A tryptophan on a β-strand is the most distinctive residue of this site on Immunity protein 50 of a polymorphic toxin system from Streptomycetaceae. The binder was a nanobody (VHH), numbered sequentially along its chain rather than by an antibody scheme. All structures were computer models, and every effect on binding was predicted from them, not measured.

Target sequence, possibly a single domain: MNAEKIEYPKLDGFANVYLEDSFVLQVKATPGYLAFDVELVLTPQHPAYHPPAPGEQACYARATIEFPEVRNLVWSGQGTPPAVDASGSKDYGGIDALFWTGSAFHLEGDWGAIDVASALPVIRLLPET

Starting nanobody: QVKLQESGGGLVQPGGSLRLSCASSVPVSSLDALGWYRQAPGKQRELVAGIYEGDRLYYADSVKGRFTISRDDAKNTVFLQMNSLTTEDTAVYYCNAIYMVEDILRQYWGQGTQVTVSS

Computed backbone of the complex, before any changes:
């Protein structure tokens, strides 16, 4: 049985963001839980969109991307799957791929690849300050 | 839009059994994923059992060997057979589905059915 992959713009809540240009600030992985703290790029169609601030290339918003109810998580790449990194080099990369495989989500970035079996991910914008 | 309706909850003694049903407004064979979740008071909701692509089954460790998820495509219904119940199984049980609607993959929830296991 071949899974039809469903790219992230077709996931509920993900249509109006651009993950490839967003910045991962922290990856939080514990048993049963995966989340990304991000500086998220919003497209003009997003309800929270504002024109880019002076000197910025895009509309940015702080957010978390949470993968709830994790059943299984496999982190592939060079070396061992990391714990929550001190966030040096990995915090400066985006999410180059996110898609549903029919039973799990696949993510790619400068930090390697993650296959996570979970419920649909949720974007939560942080309150403005 | 997918509408899900749970039934079959109630009060049962420890060691007893219950069968939960979830009626779907769309063919269950067309859903991308099916599942039962539960939430006890003051606790986070947890996935109990699921059916995924290729008829892959998932069970939480706490229910393996006691609970069985199944579907009946002719009745358009998802079931959760719960055997050997303990007080730790007391919760509201929710039916859940993932389904592509208008080119967007969405998640749908029923209203829940209460299961109470007590002496």
């Amino acid at each position: 049985m071949n899974a039809e992959k469903i790219e992230y713009p077709k996931l509920d809540g993900f249509a109006n963001v651009y993950l490839e240009d967003s910045f991962v600030l922290q990856v939080k992985a514990t048993p049963g839980y995966l989340a990304f703290d991000v500086e998220l790029v919003l497209t003009p169609q997003h309800p929270a969109y504002h024109p880019p601030a002076p000197g910025e290339q895009a509309c940015y918003a702080r957010a978390t991307i949470e993968f709830p109810e994790v059943r299984n998580l496999v982190w592939s790449g060079q070396g061992t799957p990391p714990a929550v990194d001190a966030s040096g080099s990995k915090d400066y990369g985006g999410i180059d791929a996110l898609f549903w495989t029919g039973s799990a989500f696949h993510l790619e970035g400068d930090w390697g690849a993650i296959d996570v079996a979970s419920a649909l991910p949720v974007i939560r914008l942080l309150p403005e300050t | 839009q997918v509408k899900l309706q749970e039934s079959g909850g109630g009060l049962v003694q420890p060691g007893g059994s219950l069968r939960l049903s979830c009626a779907s407004s769309v063919p269950v064979s067309s859903l991308d994923a099916l599942g039962w979740y539960r939430q006890a008071p003051g606790k986070q909701r947890e996935l109990v059992a699921g059916i995924y692509e290729g008829d892959r089954l998932y069970y939480a460790d706490s229910v393996k060997g006691r609970f069985t998820i199944s579907r009946d495509d002719a009745k358009n219904t998802v079931f959760l057979q719960m055997n050997s119940l303990t007080t730790e199984d007391t919760a509201v049980y929710y039916c859940n589905a993932i389904y592509m609607v208008e080119d967007i993959l969405r998640q749908y929830w029923g209203q829940g059915t209460q299961v109470t296991v007590s002496s």

At the start, the binder's CDR3 lay against target Ile6, Lys10, Leu11, Asp12, Trp100 and Leu120. CDR2 reached target Met1, Ala3, Arg71, Gly102 and Ser103, while framework Tyr37 and Leu47 met target Glu69 and Arg71, respectively. Each round edited the working design, meaning the best nanobody so far.

## Round 1: positions 58 and 103

Tyr58→Gln + Asp103→Trp had a strongly unfavorable predicted effect on binding and was discarded. In the binder, CDR2 Tyr58 had rested on target Arg71, and CDR3 Asp103 had formed a salt bridge with target Lys10. The variant could not be placed confidently. Losing the aromatic face, the negative charge or both could have been responsible.

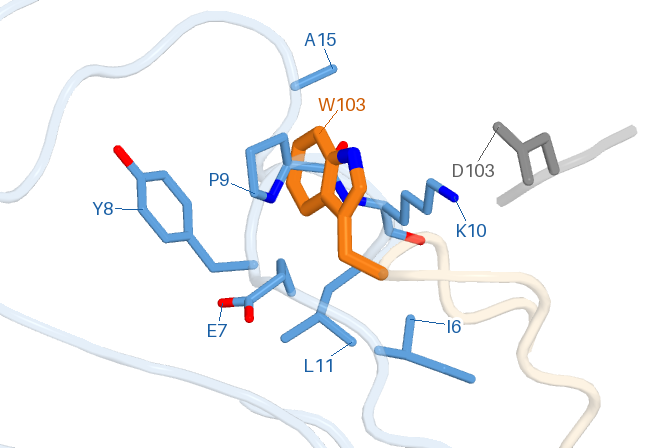
Asp103→Trp overlaid on the earlier pose near target Pro9, Lys10 and Leu11, with the old side chain gray, the new one orange and target residues blue. The close-ups each come from a single predicted structure, whose polar contacts are dashed; only those that persist from model to model count as bonds in the text.

## Round 2: position 32

Against the working design, Asp32→Asn likely won on binding, and it was kept. This CDR1 residue had only grazed target Gly102, and as asparagine it also brushed target Met1 and Ile6. Binder Tyr52 gained contact with target Trp100. A neutral amide may be easier than a carboxylate to shelter beside this largely nonpolar patch.

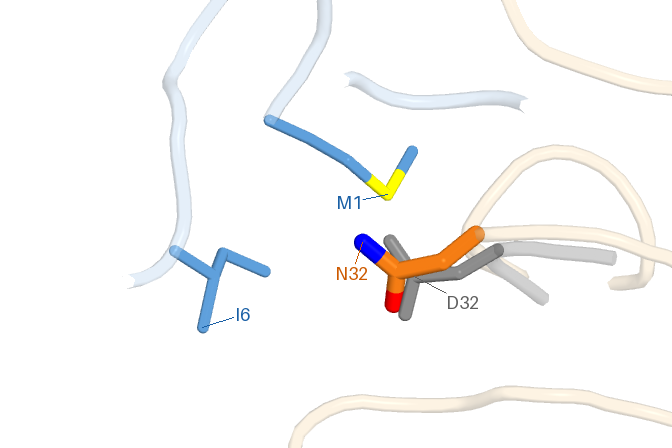
Asp32→Asn with target Met1 and Ile6.

## Round 3: positions 52 and 105

Tyr52→Phe + Leu105→Ile sharply reduced predicted binding and was dropped. CDR2 Tyr52 had hydrogen-bonded to target Arg71 and leaned on target Trp100 and Ser103. CDR3 Leu105 had nestled against target Ile6, Leu11 and Trp100, its backbone hydrogen-bonded to that of target Lys10 and Asp12. No reliable pose emerged, and this round alone could not separate the lost hydroxyl from the altered branching.

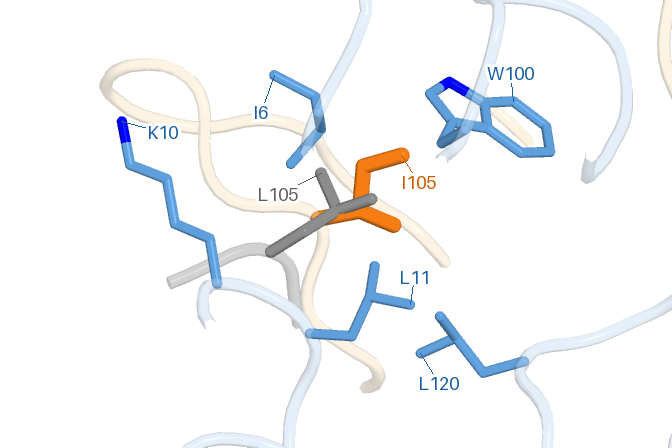
Leu105→Ile among target Ile6, Leu11 and Trp100.

## Round 4: position 98

In the Ile98→Phe variant, the modelled interaction was roughly preserved, so isoleucine stayed. In CDR3, Ile98 had touched target Leu120, and the larger ring also reached target Trp100 and Ala119. Binder Gln107 gained a hydrogen bond to the backbone of target Leu120, while binder Arg56 lost one to target Ser103. These changes may have offset each other.

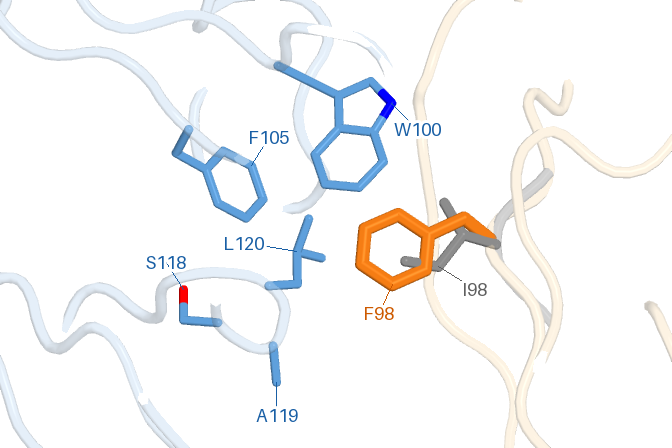
Ile98→Phe with target Trp100, Ala119 and Leu120.

## Round 5: positions 33 and 106

The computed effect of Ala33→His + Arg106→Lys was highly unfavorable, and neither was retained. CDR1 Ala33 had lightly touched target Trp100, and CDR3 Arg106 had made a salt bridge with target Asp12. The variant's placement was uncertain. Histidine may have crowded the tryptophan, or lysine may have paired less well with the carboxylate than arginine's flat guanidinium did.

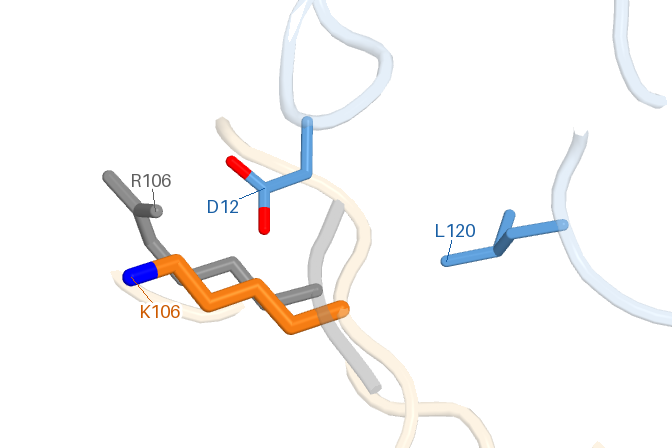
Arg106→Lys with target Asp12 and Leu120.

## Round 6: position 100

Met100→Phe likely beat the working design on binding and was carried forward. The CDR3 methionine had contacted only target Ile6, whereas phenylalanine covered both Ile6 and Lys10. A broad, rigid ring probably suited the nonpolar surface offered by an isoleucine and the aliphatic stem of a lysine.

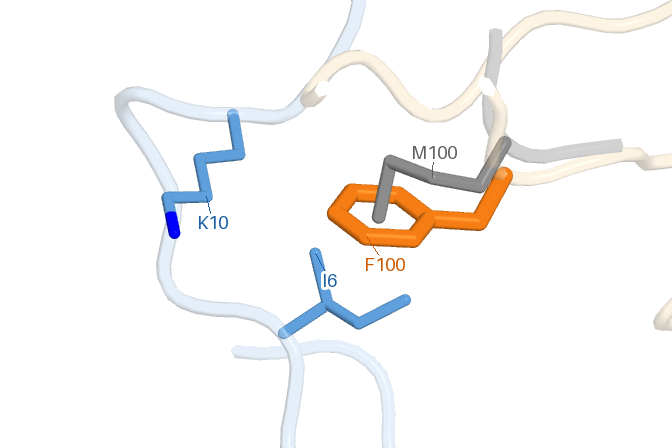
Met100→Phe with target Ile6 and Lys10.

## Round 7: position 32

Asn32→Asp greatly reduced predicted binding, so asparagine remained. Binder Asn32 had skimmed target Ile6, Trp100 and Gly102, but aspartate kept only the faint Gly102 contact. The pose shifted, and binder Ile98 lost contact with target Trp100. This reversal of round 2 supported the inference that a negative charge was unwelcome here.

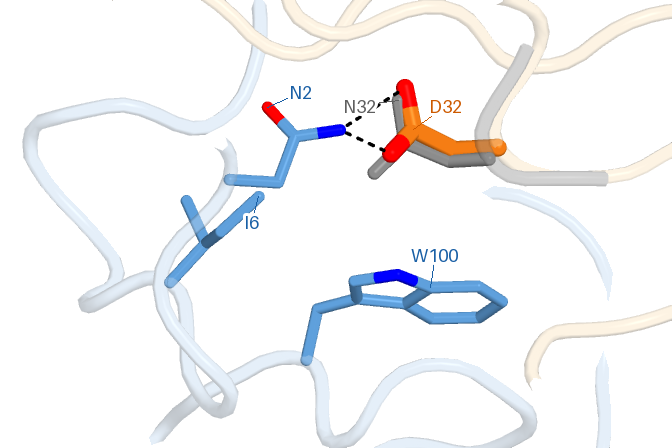
Asn32→Asp with target Asn2, Ile6 and Trp100.

## Round 8: position 52

With Tyr52→Phe, the modelled interaction was strengthened, and the edit joined the working design. The CDR2 tyrosine had touched target Arg71 and Ser103 and hydrogen-bonded to the arginine. Phenylalanine gave up Arg71 and settled against target Trp100 and Ser103. Aromatic packing was apparently worth more than the hydrogen bond. The result also pointed to Leu105→Ile as the likelier problem in round 3.

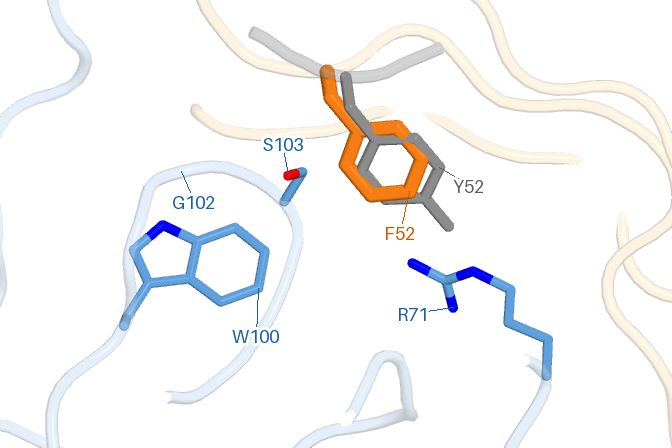
Tyr52→Phe with target Arg71, Trp100 and Ser103.

## Round 9: positions 105 and 106

Leu105→Pro + Arg106→Lys was predicted to be very unfavorable for binding and was set aside. These CDR3 neighbors had supplied packing against target Ile6, Leu11 and Trp100, backbone hydrogen bonds to target Lys10 and Asp12, and the Asp12 salt bridge. No dependable pose was found. Proline lacks a backbone NH and could have disrupted the backbone pairing, although lysine may have contributed too.

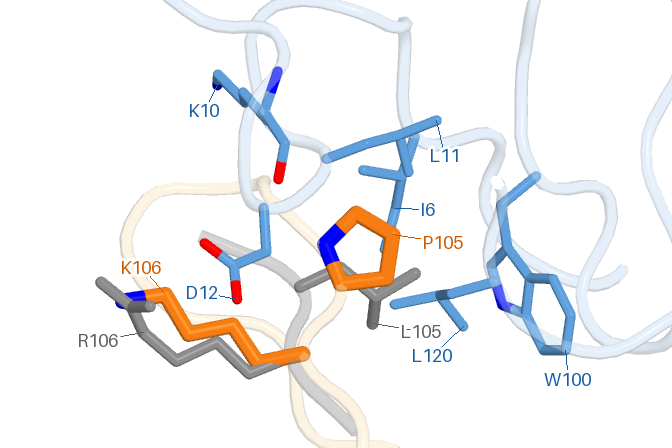
Leu105→Pro + Arg106→Lys overlaid on the earlier pose near target Lys10, Leu11, Asp12 and Trp100.

## Round 10: position 32

Tried with Phe52 now in place, Asn32→Asp likely lost on binding by a wide margin and was rejected. Binder Asn32 had made just a glancing contact with target Gly102, yet the aspartate variant had no convincing pose. So light a contact did not explain the loss, which again suggested a cost from the charge itself.

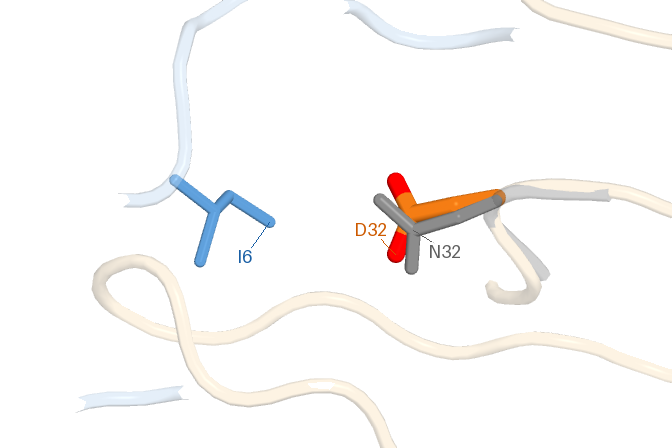
Asn32→Asp overlaid on the earlier pose near target Ile6.

## Round 11: position 55

Asp55→Gly did not appreciably alter predicted binding, and the working design stood. Neither residue at this CDR2 position made lasting contact with the target, which probably explained why removing the side chain mattered so little.

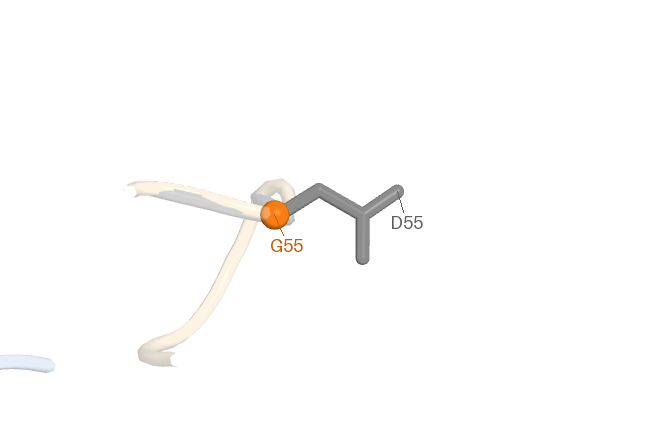
Asp55→Gly, with no target residue near enough to draw.

## Round 12: position 105

In the Leu105→Ser variant, the computed interaction was severely weakened, so leucine was retained. The model could not position the variant with confidence. Serine could in principle still make the backbone bonds to target Lys10 and Asp12, but it is small and polar. This single edit therefore suggested that CDR3 relied on leucine's packing against target Ile6, Leu11 and Trp100.

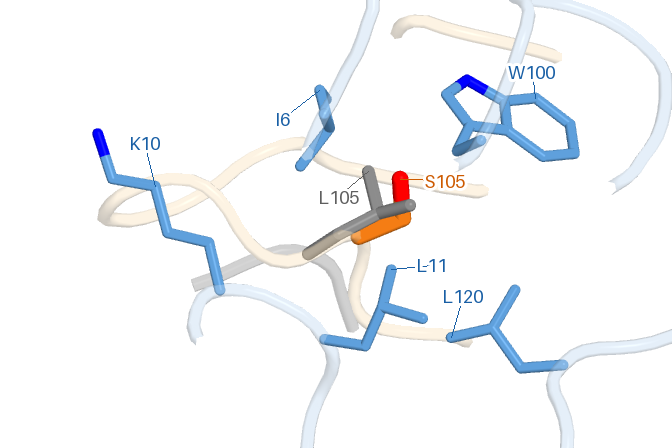
Leu105→Ser overlaid on the earlier pose among target Ile6, Leu11 and Trp100.

## Round 13: position 104

Ile104→Leu had a large unfavorable effect on predicted binding and was not adopted. CDR3 Ile104 had spanned target Lys10 and Asp12, while leucine touched only Lys10. The two are isomers, so shape probably mattered. Isoleucine's β-branch may also have favored an extended backbone beside the hydrogen bonds made by binder Leu105.

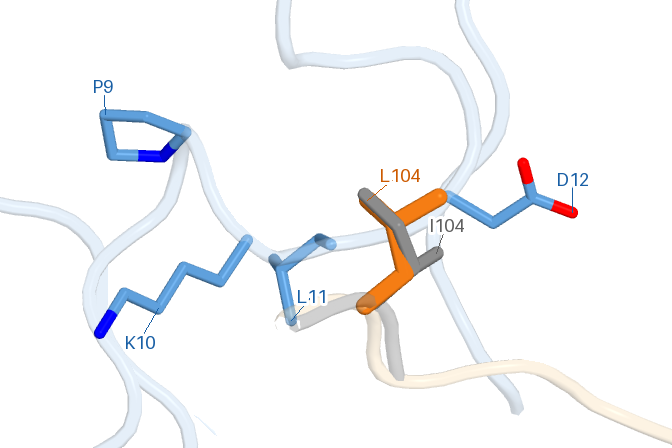
Ile104→Leu with target Pro9, Lys10, Leu11 and Asp12.

## Round 14: position 53

Glu53→Tyr likely lost to the working design on binding, and glutamate stayed. In CDR2, Glu53 had contacted target Ala3 and Gly102 and hydrogen-bonded to target Trp100. Tyrosine lay against target Glu4 and Gly102 without that bond. The added ring apparently did not make up for the lost polar contact.

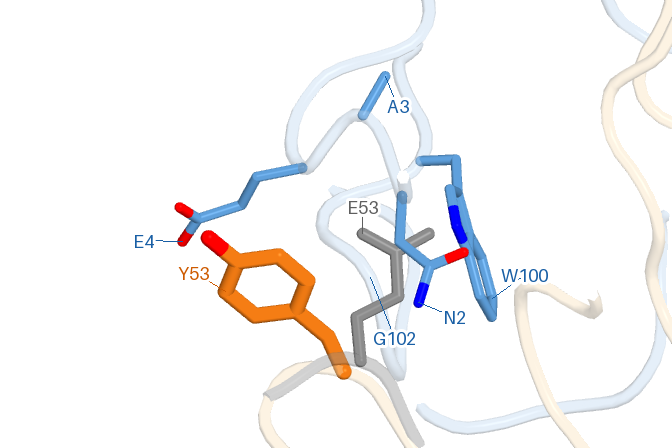
Glu53→Tyr with target Ala3, Glu4, Trp100 and Gly102.

## Round 15: positions 56 and 101

Arg56→Lys + Val101→Ser boosted predicted binding, and both were carried forward. In this comparison, neither CDR2 position 56 nor CDR3 position 101 touched the target consistently, before or after editing. The contacts thus left the gain unexplained, and neither edit could be credited alone.

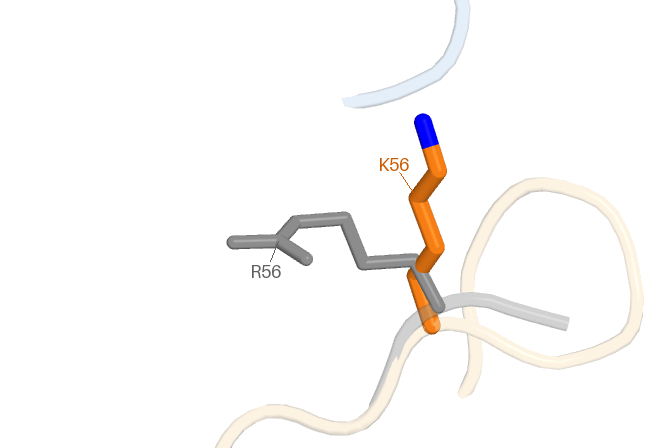
Arg56→Lys, with no target residue within drawing range.

## Round 16: positions 58 and 100

With Tyr58→Glu + Phe100→Gln, the modelled interaction was greatly weakened, and the pair was discarded. Binder Tyr58 had lain on target Arg71, and binder Phe100 on target Ile6 and Lys10. The nanobody took a different pose, in which Glu58 had no stable contact and Gln100 merely grazed target Gln78. Losing either ring could have unseated it, and the glutamate formed no compensating salt bridge with Arg71.

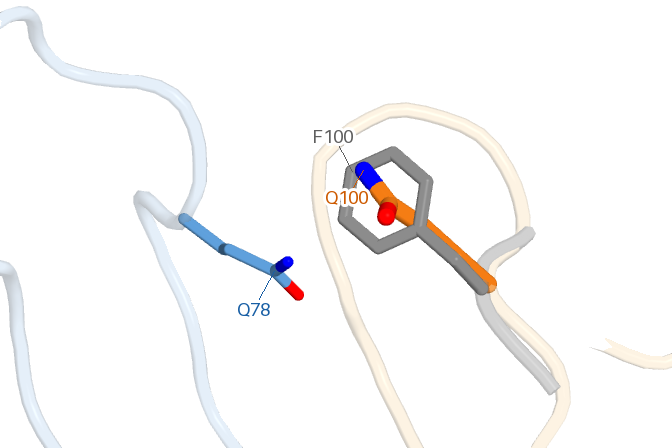
Phe100→Gln near target Gln78, with the earlier binder overlaid on the new pose.

## Round 17: positions 52 and 103

The expected effect of Phe52→Tyr + Asp103→Arg on binding was strongly unfavorable, leaving the working design unchanged. Binder Tyr52 kept the packing on target Trp100 and Ser103 and regained its contact and hydrogen bond with target Arg71. Binder Arg103 hardly reached target Lys10, where aspartate had formed a salt bridge. Charge repulsion was a plausible cause, but round 8 had also favored phenylalanine over tyrosine, so both edits may have contributed.

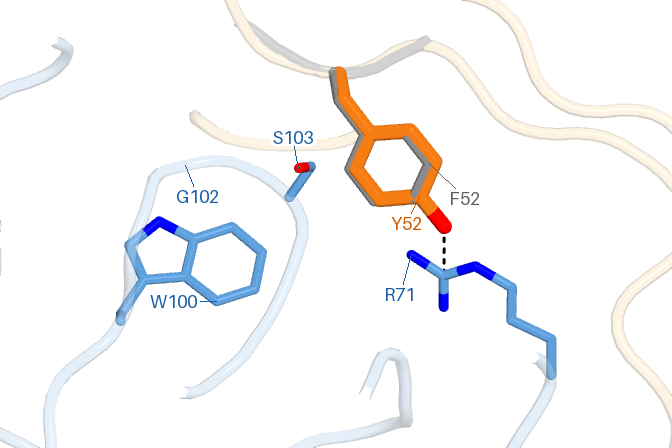
Phe52→Tyr with target Arg71, Trp100, Gly102 and Ser103.

## The final design

The best design came from round 15 and carried Asp32→Asn + Tyr52→Phe + Arg56→Lys + Met100→Phe + Val101→Ser. Its predicted binding was far better than that of the starting nanobody, and its interface was modelled confidently. That interface also included a salt bridge from framework Arg45 to target Glu69, and packing of binder Gln107 on target Leu120.

Final sequence: QVKLQESGGGLVQPGGSLRLSCASSVPVSSLNALGWYRQAPGKQRELVAGIFEGDKLYYADSVKGRFTISRDDAKNTVFLQMNSLTTEDTAVYYCNAIYFSEDILRQYWGQGTQVTVSS

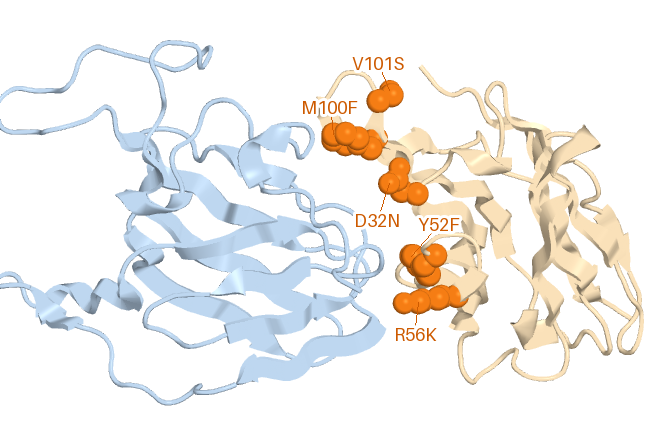
The final complex, with the target pale blue, the binder pale orange and side chains that differ from the start as orange spheres.

## What the target wanted from a binder

The predictions favored a closely fitted CDR3. Binder Leu105 packed against target Ile6, Leu11 and Trp100 while pairing its backbone with target Lys10 and Asp12, and β-branched Ile104 lay beside it. Binder Asp103 and Arg106 flanked them with charges complementary to target Lys10 and Asp12. Every variant that changed either one fared much worse, although neither was edited alone.

Around this core, the models preferred phenylalanine at binder position 100, over target Ile6 and Lys10, and at position 52, against target Trp100. They also favored neutral Asn32 and hydrogen-bonding Glu53. Binder Tyr58 on target Arg71 seemed worth keeping, on the evidence of paired edits only. Position 98 accepted isoleucine or phenylalanine, position 55 tolerated glycine, and Lys56 with Ser101 helped for unclear reasons.

The predictions argued against aspartate at binder position 32, tyrosine at 53, leucine at 104 and serine at 105. Isoleucine or proline at 105 and glutamine at 100 also looked risky, though each was tried only alongside another edit.